A binder has to solve a chemical problem: a protein surface mixes greasy side chains with charged and polar ones, and covering any of them displaces water. Which side chains make that exchange worthwhile here? Our target is a DUF2849 domain-containing protein from Paracoccus, and our binder is a helical miniprotein of 94 residues.

The target sequence: MQNVFLPTPSRPGVVQAEDIVNGRRVWMTDDGWSSNPAMAVLHEDEAIAELALLRAMGQPDRIAAAQLVEARRGTNGPEPLTGRDMTPA

The starting binder: MNLALFIFLLLAEVDDESVREVIEEAFEIIEELIEYMKKSFSEKDQATTIREVRRRIKEVLEKYSYDDEDREEIMSFIETQFRQYFASYLKSAQ

Here is the predicted structure of the unmutated complex.
Amino acid sequence: MQNVFLPTPSRPGVVQAEDIVNGRRVWMTDDGWSSNPAMAVLHEDEAIAELALLRAMGQPDRIAAAQLVEARRGTNGPEPLTGRDMTPA
Amino acid sequence: MNLALFIFLLLAEVDDESVREVIEEAFEIIEELIEYMKKSFSEKDQATTIREVRRRIKEVLEKYSYDDEDREEIMSFIETQFRQYFASYLKSAQ
């Protein structure tokens, strides 16, 4: 399993998933899930991020395909890195 | 699925005796810490627990004569199985 990304201060990340009802992409917030990635918790600690991923994986009746993806801190909140950070392993 | 059955099925797929011993020891640690996590919802305490699980499992692996690549592979395998088991447990606890 070489493709599990665990955030650090130099490579932060967010928990991304898919809403089970409508299939849209959602991100884990302090108290739930949002379709706006700027509302996501930006993780910089490997262990806290892994805990967040585990909590997401435990919600199969809410979301699916939970994963940690790299994100940067933007002016209005976290910005997931798309395309480039999804390169083949 | 309960933890004992999960471990039994997992061990049936592993041929190497020392790897089986590592998995058994690792899941004893994991079981203890899952029970602690059930009693605490503090994110900081739970993150500390995950760090401790990782540290203790690495200590178990150091008792065996694995090279670095095998040790990392075994560790990654155990972490994958832990995540699968824990997610299944959280689902059933709802």

Nothing here is measured in a lab: every structure is computed, and every effect is judged from a model's prediction of the interface. We compare each variant with the best design so far, the template. Mutations always refer to the binder.

## Variant 1: F41Q+A47D

Swapping in F41Q+A47D is predicted to weaken binding. Both mutations make the binder more polar, one in a loop and one in helix 3. The model cannot place either design reliably on the target, so contacts offer no explanation. We keep the starting template.

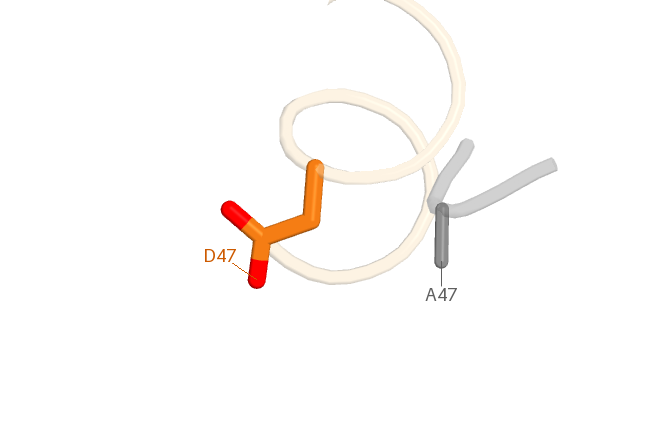
A47D, with the old binder overlaid on the new pose and no target residue near enough to draw (throughout, old side chains are gray, new ones orange and target residues blue). Dashes in these pictures mark polar contacts in a single prediction; the description keeps to bonds found in a majority of the models.

## Variant 2: E79I

With E79I in place, predicted binding rises sharply. A credible pose now emerges, with the new isoleucine in helix 4 resting on the target's V4 and L6. These greasy residues presumably welcome a hydrocarbon more than a charged glutamate. This becomes our template.

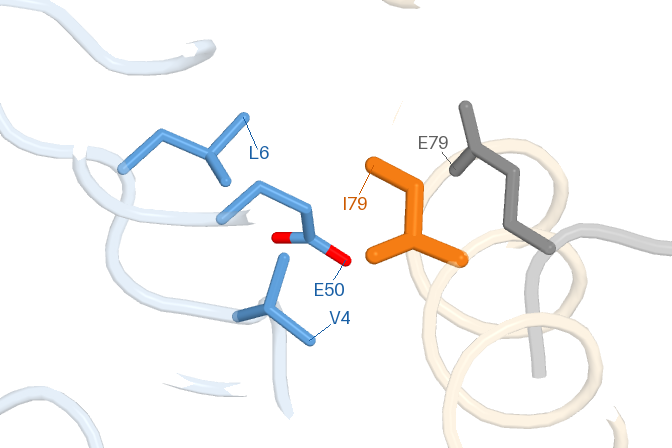
E79I beside the target's V4, L6 and E50.

## Variant 3: A47I

Should the binder carry A47I, its affinity is expected to rise. In helix 3, alanine touches the target's I48; isoleucine also reaches L51, probably burying more nonpolar surface. The binder's R54 gains a salt bridge to the target's E46 as well. We carry A47I forward.

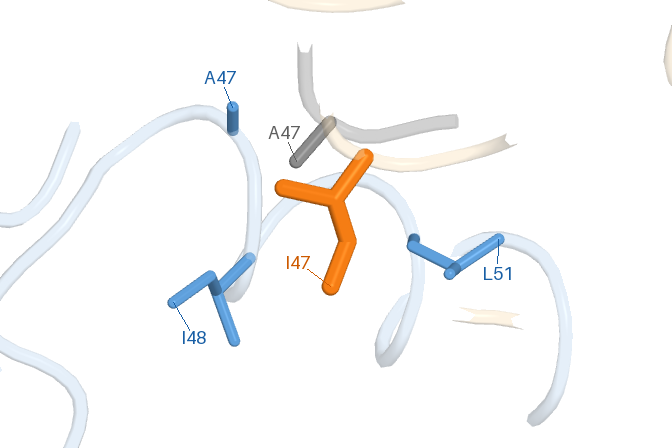
A47I with the target's A47, I48 and L51.

## Variant 4: E43T+I50Y

Adding E43T+I50Y should make binding much weaker, the model predicts. In helix 3, threonine reduces a salt bridge with the target's R55 to a hydrogen bond. Tyrosine retains isoleucine's contacts with the target's A47 and E50 but loses L51, and the binder's R54 lets go of E50. The ring may fit poorly, though either mutation could be responsible. We drop both.

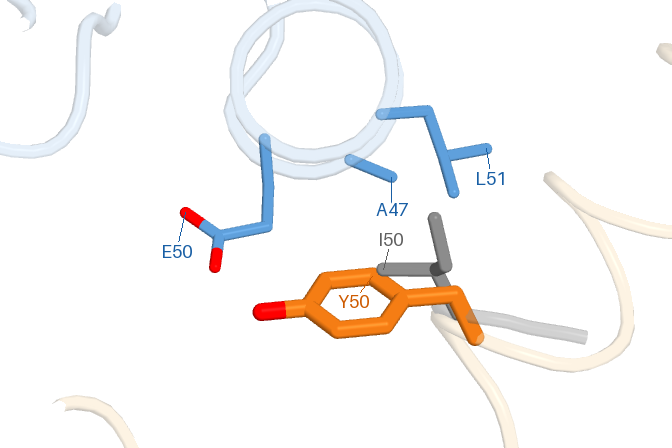
I50Y with the target's A47, E50 and L51.

## Variant 5: E43D

Swapping in E43D leaves predicted affinity about the same. The shorter acid still pairs with the target's R55, while its packing moves from R55 to L51. Either length seems acceptable, and the template stands.

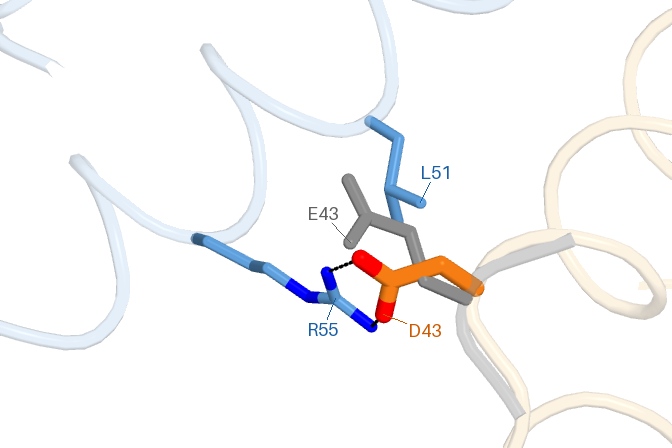
E43D near the target's L51 and R55.

## Variant 6: F77Q+I79L

With F77Q+I79L in place, modelled binding falls steeply. In helix 4, glutamine loses phenylalanine's slight contact with the target's M1, while leucine still covers V4 and L6. The binder's R54 also stops packing against the target's E50. Such modest changes hardly explain the drop, and we cannot separate the mutations. Neither is kept.

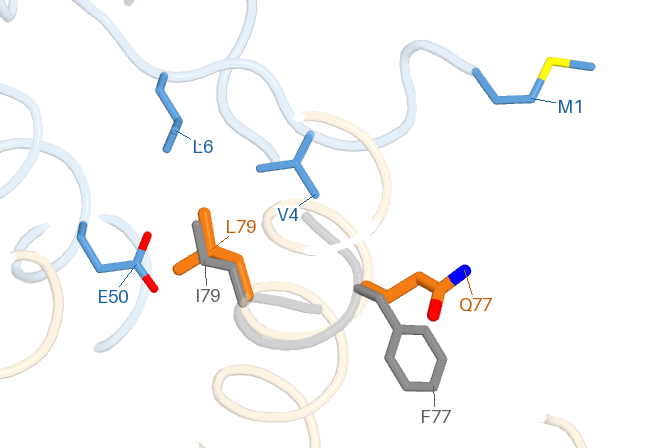
F77Q+I79L with the target's M1, V4, L6 and E50.

## Variant 7: E72K

Should the binder carry E72K, its predicted affinity holds steady. Glutamate and lysine alike only graze the target's N3, so charge at this spot on helix 4 appears to matter little in this template. We retain glutamate.

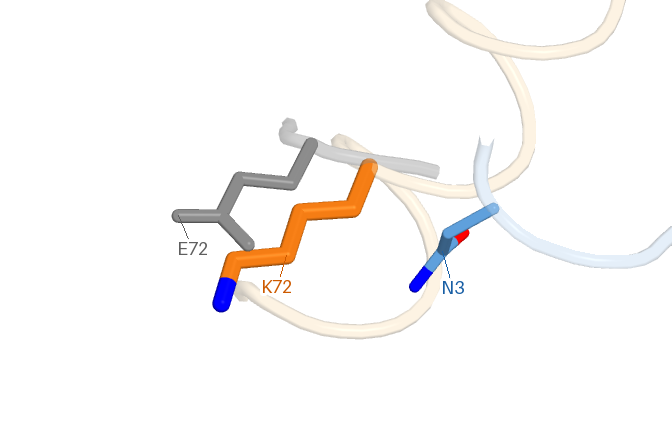
E72K beside the target's N3.

## Variant 8: Q46P

Adding Q46P is expected to make binding weaker. Proline still touches the target's L51 but cannot reproduce glutamine's hydrogen bond to R55, and it may strain helix 3. New contacts from helix 4 to the target's E50, L54 and P60 apparently fail to compensate. Glutamine stays.

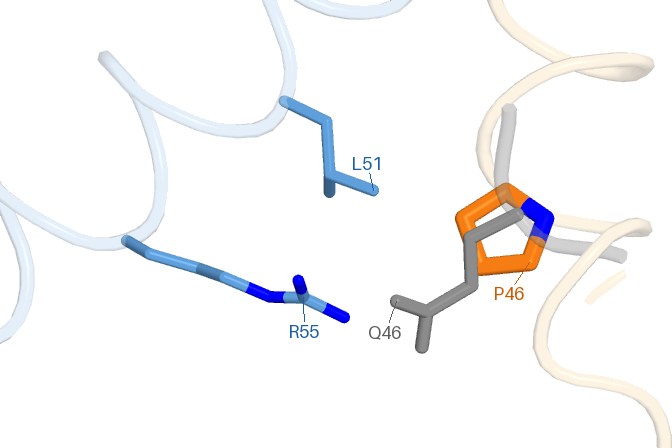
Q46P with the target's L51 and R55.

## Variant 9: A87S

Swapping in A87S gives an equally good binder, by prediction. Serine in helix 4 sits more closely against the target's M57 than alanine does, and the binder's Q94 reaches the target's P60. Extra contact need not mean extra affinity, and we leave the template alone.

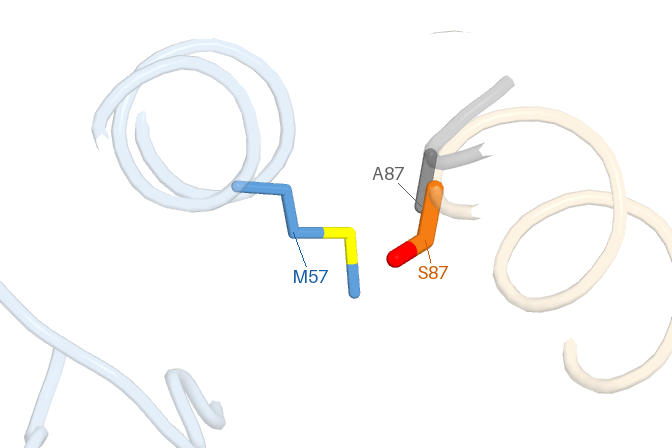
A87S next to the target's M57.

## Variant 10: M37E

With M37E in place, computed binding falls a long way. Methionine reaches from helix 2 to the target's L51, whereas glutamate makes no lasting contact. A charge probably suits this greasy spot badly, and might also disturb the binder's own packing. We keep methionine.

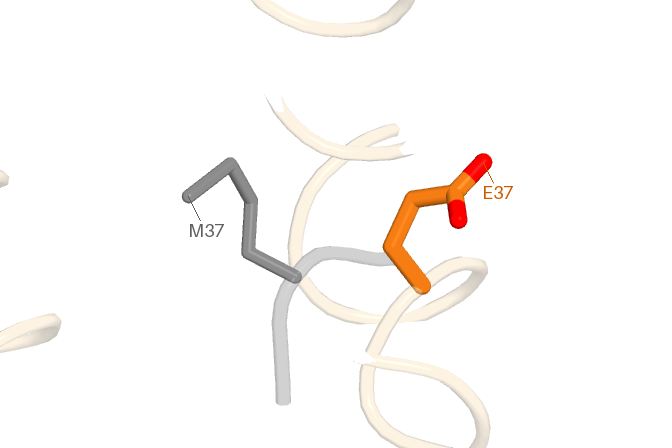
M37E, with the old binder overlaid on the new pose and no target residue close enough to show.

## Variant 11: E43T+R54F

Should the binder carry E43T+R54F, its affinity is predicted to rise. Threonine again hydrogen-bonds to the target's R55. Phenylalanine, in helix 3, gives up arginine's salt bridges to the target's E46 and E50 and lies against those residues instead, plausibly on their carbon stems. Neither mutation earns sole credit, but threonine's presence here casts suspicion on I50Y in variant 4. Both join the template.

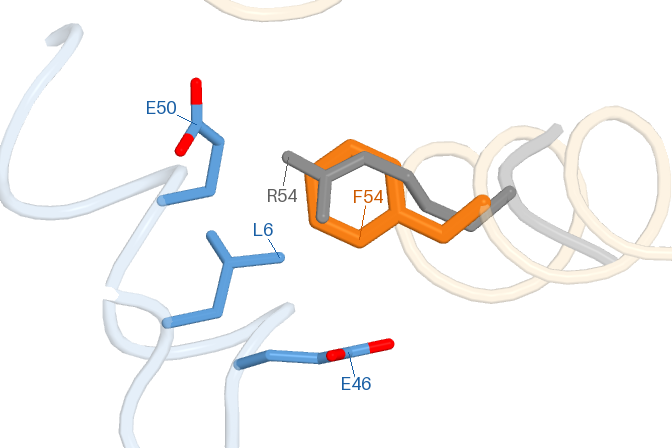
R54F with the target's L6, E46 and E50.

## Variant 12: E72K+R83A

Adding E72K+R83A is predicted to make binding far weaker. In the current template, E72 hydrogen-bonds to the target's N3, while R83 in helix 4 forms a salt bridge with the target's E50 and leans on L53. The variant has no dependable pose. Since E72K was harmless in an earlier template, losing arginine is the likelier cause. We discard the pair.

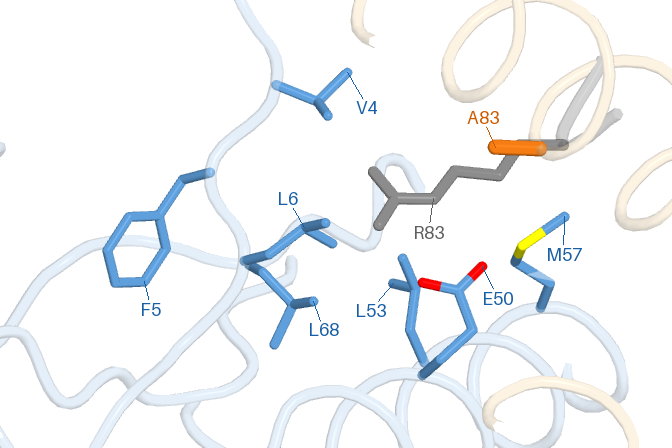
R83A, overlaid on the template's pose, among target residues including V4, E50, L53 and M57.

## Variant 13: M75R

Swapping in M75R yields a stronger binder in the model. Methionine in helix 4 has no consistent target contact, and arginine merely brushes the target's L6. Meanwhile, the binder's K58 loses a salt bridge to the target's E46, and its I79 leaves the target's L6. The contacts do not explain this gain, but M75R enters the template.

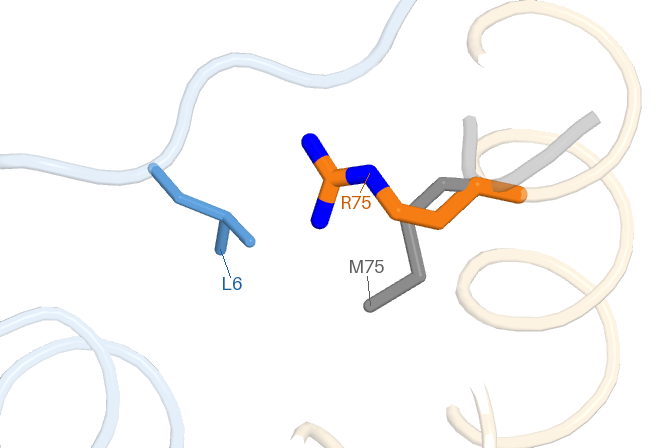
M75R near the target's L6.

## Variant 14: R51M

With R51M in place, predicted binding drops heavily. Arginine in helix 3 pairs with the target's D45 and rests on the target's A47. Methionine holds neither contact, and the pose shifts, suggesting that this charge pair helps position the binder. Arginine stays.

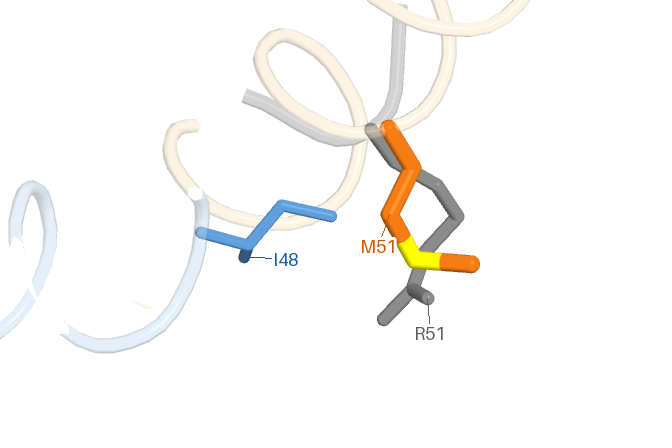
R51M near the target's I48, with the old binder overlaid on the new pose.

## Variant 15: T80N

Should the binder carry T80N, its computed affinity barely moves. Threonine in helix 4 skims the target's V4; asparagine also skims M1 and Q2. Such glancing contacts seem to contribute little, and the template is unchanged.

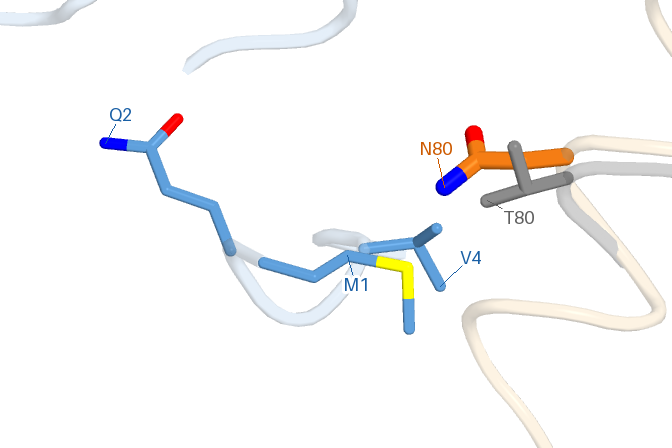
T80N with the target's M1, Q2 and V4.

## Variant 16: I47V+S76D

Adding I47V+S76D should make little difference to modelled binding. Valine preserves contact with the target's A47, I48 and L51. Aspartate in helix 4, like serine, packs against the target's N3 and V4 and hydrogen-bonds to the V4 backbone, although the binder's E72 slips off N3. We adopt neither.

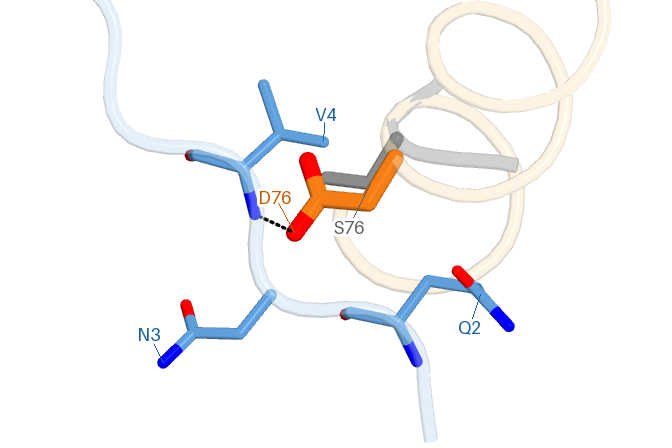
S76D with the target's Q2, N3 and V4.

## Variant 17: R83F+Q94E

Swapping in R83F+Q94E leaves a much weaker binder, according to the prediction. Phenylalanine touches the same target residues as arginine (V4, E50, L53, L54 and M57) but cannot form the salt bridge to E50. At the binder's tail, glutamate loses a faint contact with the target's G58, and other contacts rearrange. Together with variant 12, this suggests that arginine's charge matters, though neither variant isolates it. We keep the template.

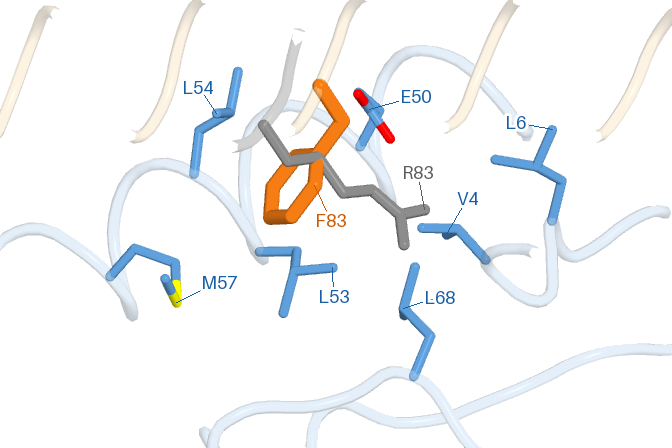
R83F among target residues including V4, E50, L53, L54 and M57.

## Variant 18: T43D+I47V

With T43D+I47V in place, predicted binding stays level. Aspartate restores a salt bridge to the target's R55 and touches L51, while valine keeps isoleucine's partners. A hydrogen bond to R55 seems to be enough, so the template stands.

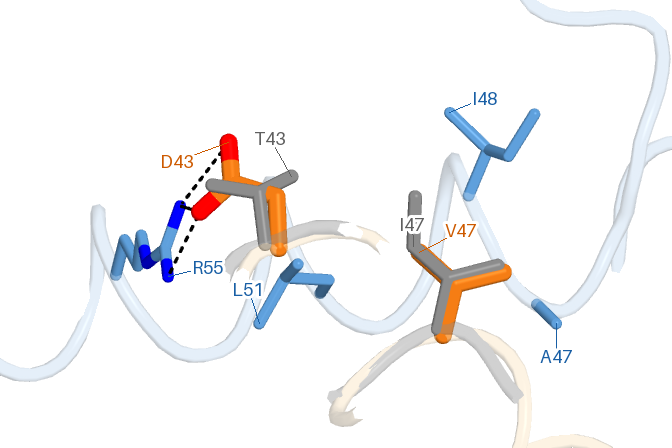
T43D+I47V with the target's A47, I48, L51 and R55.

## Variant 19: I47V

Should the binder carry I47V alone, its affinity is expected to hold steady. The smaller branched side chain still covers the target's A47, I48 and L51, so isoleucine's extra carbon appears dispensable. We make no change.

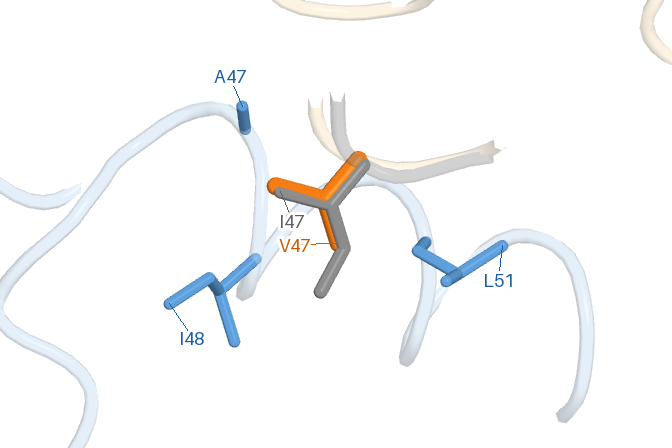
I47V against the target's A47, I48 and L51.

## What this target wants

The best design is variant 13, carrying E43T+A47I+R54F+M75R+E79I. It has a confidently modelled interface and is predicted to bind far better than the start.

Its sequence: MNLALFIFLLLAEVDDESVREVIEEAFEIIEELIEYMKKSFSTKDQITTIREVFRRIKEVLEKYSYDDEDREEIRSFIITQFRQYFASYLKSAQ

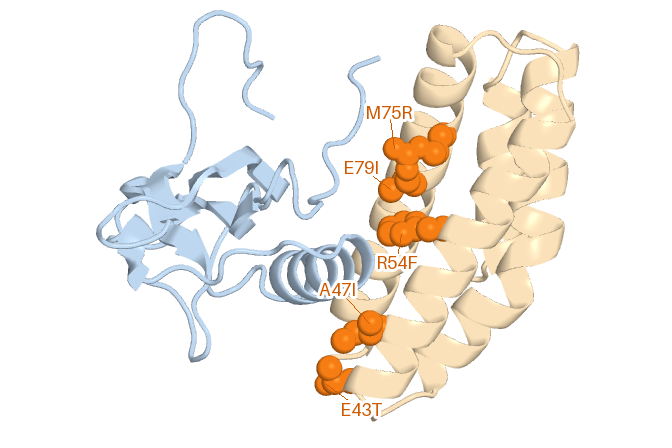
The whole complex, with the target pale blue, the binder pale orange and side chains changed from the start as orange spheres.

The predictions favor nonpolar packing from helices 3 and 4. On the binder, that means isoleucine at 79 against the target's V4, and isoleucine or valine at 47 with isoleucine at 50 around the target's A47 and L51. Phenylalanine at binder position 54 suits the target's L6, E46 and E50, although it was tested only alongside E43T. The binder's F82, F86 and L90 extend the packing to the target's L54 and G58, but go untested.

They also favor particular polar partners: binder R51 for the target's D45 and, probably, binder R83 for the target's E50. The target's R55 is served by glutamine at binder position 46 and by threonine or an acid at 43. Arginine is preferred over methionine at 75, for unclear reasons, while 80 and 87 tolerate the small polar swaps tried.

What the predictions discourage is glutamate at binder position 37 or 79, proline at 46, and losing the arginine at 51. With less certainty, they also warn against tyrosine at 50, the pair F77Q+I79L, and replacing the arginine at 83.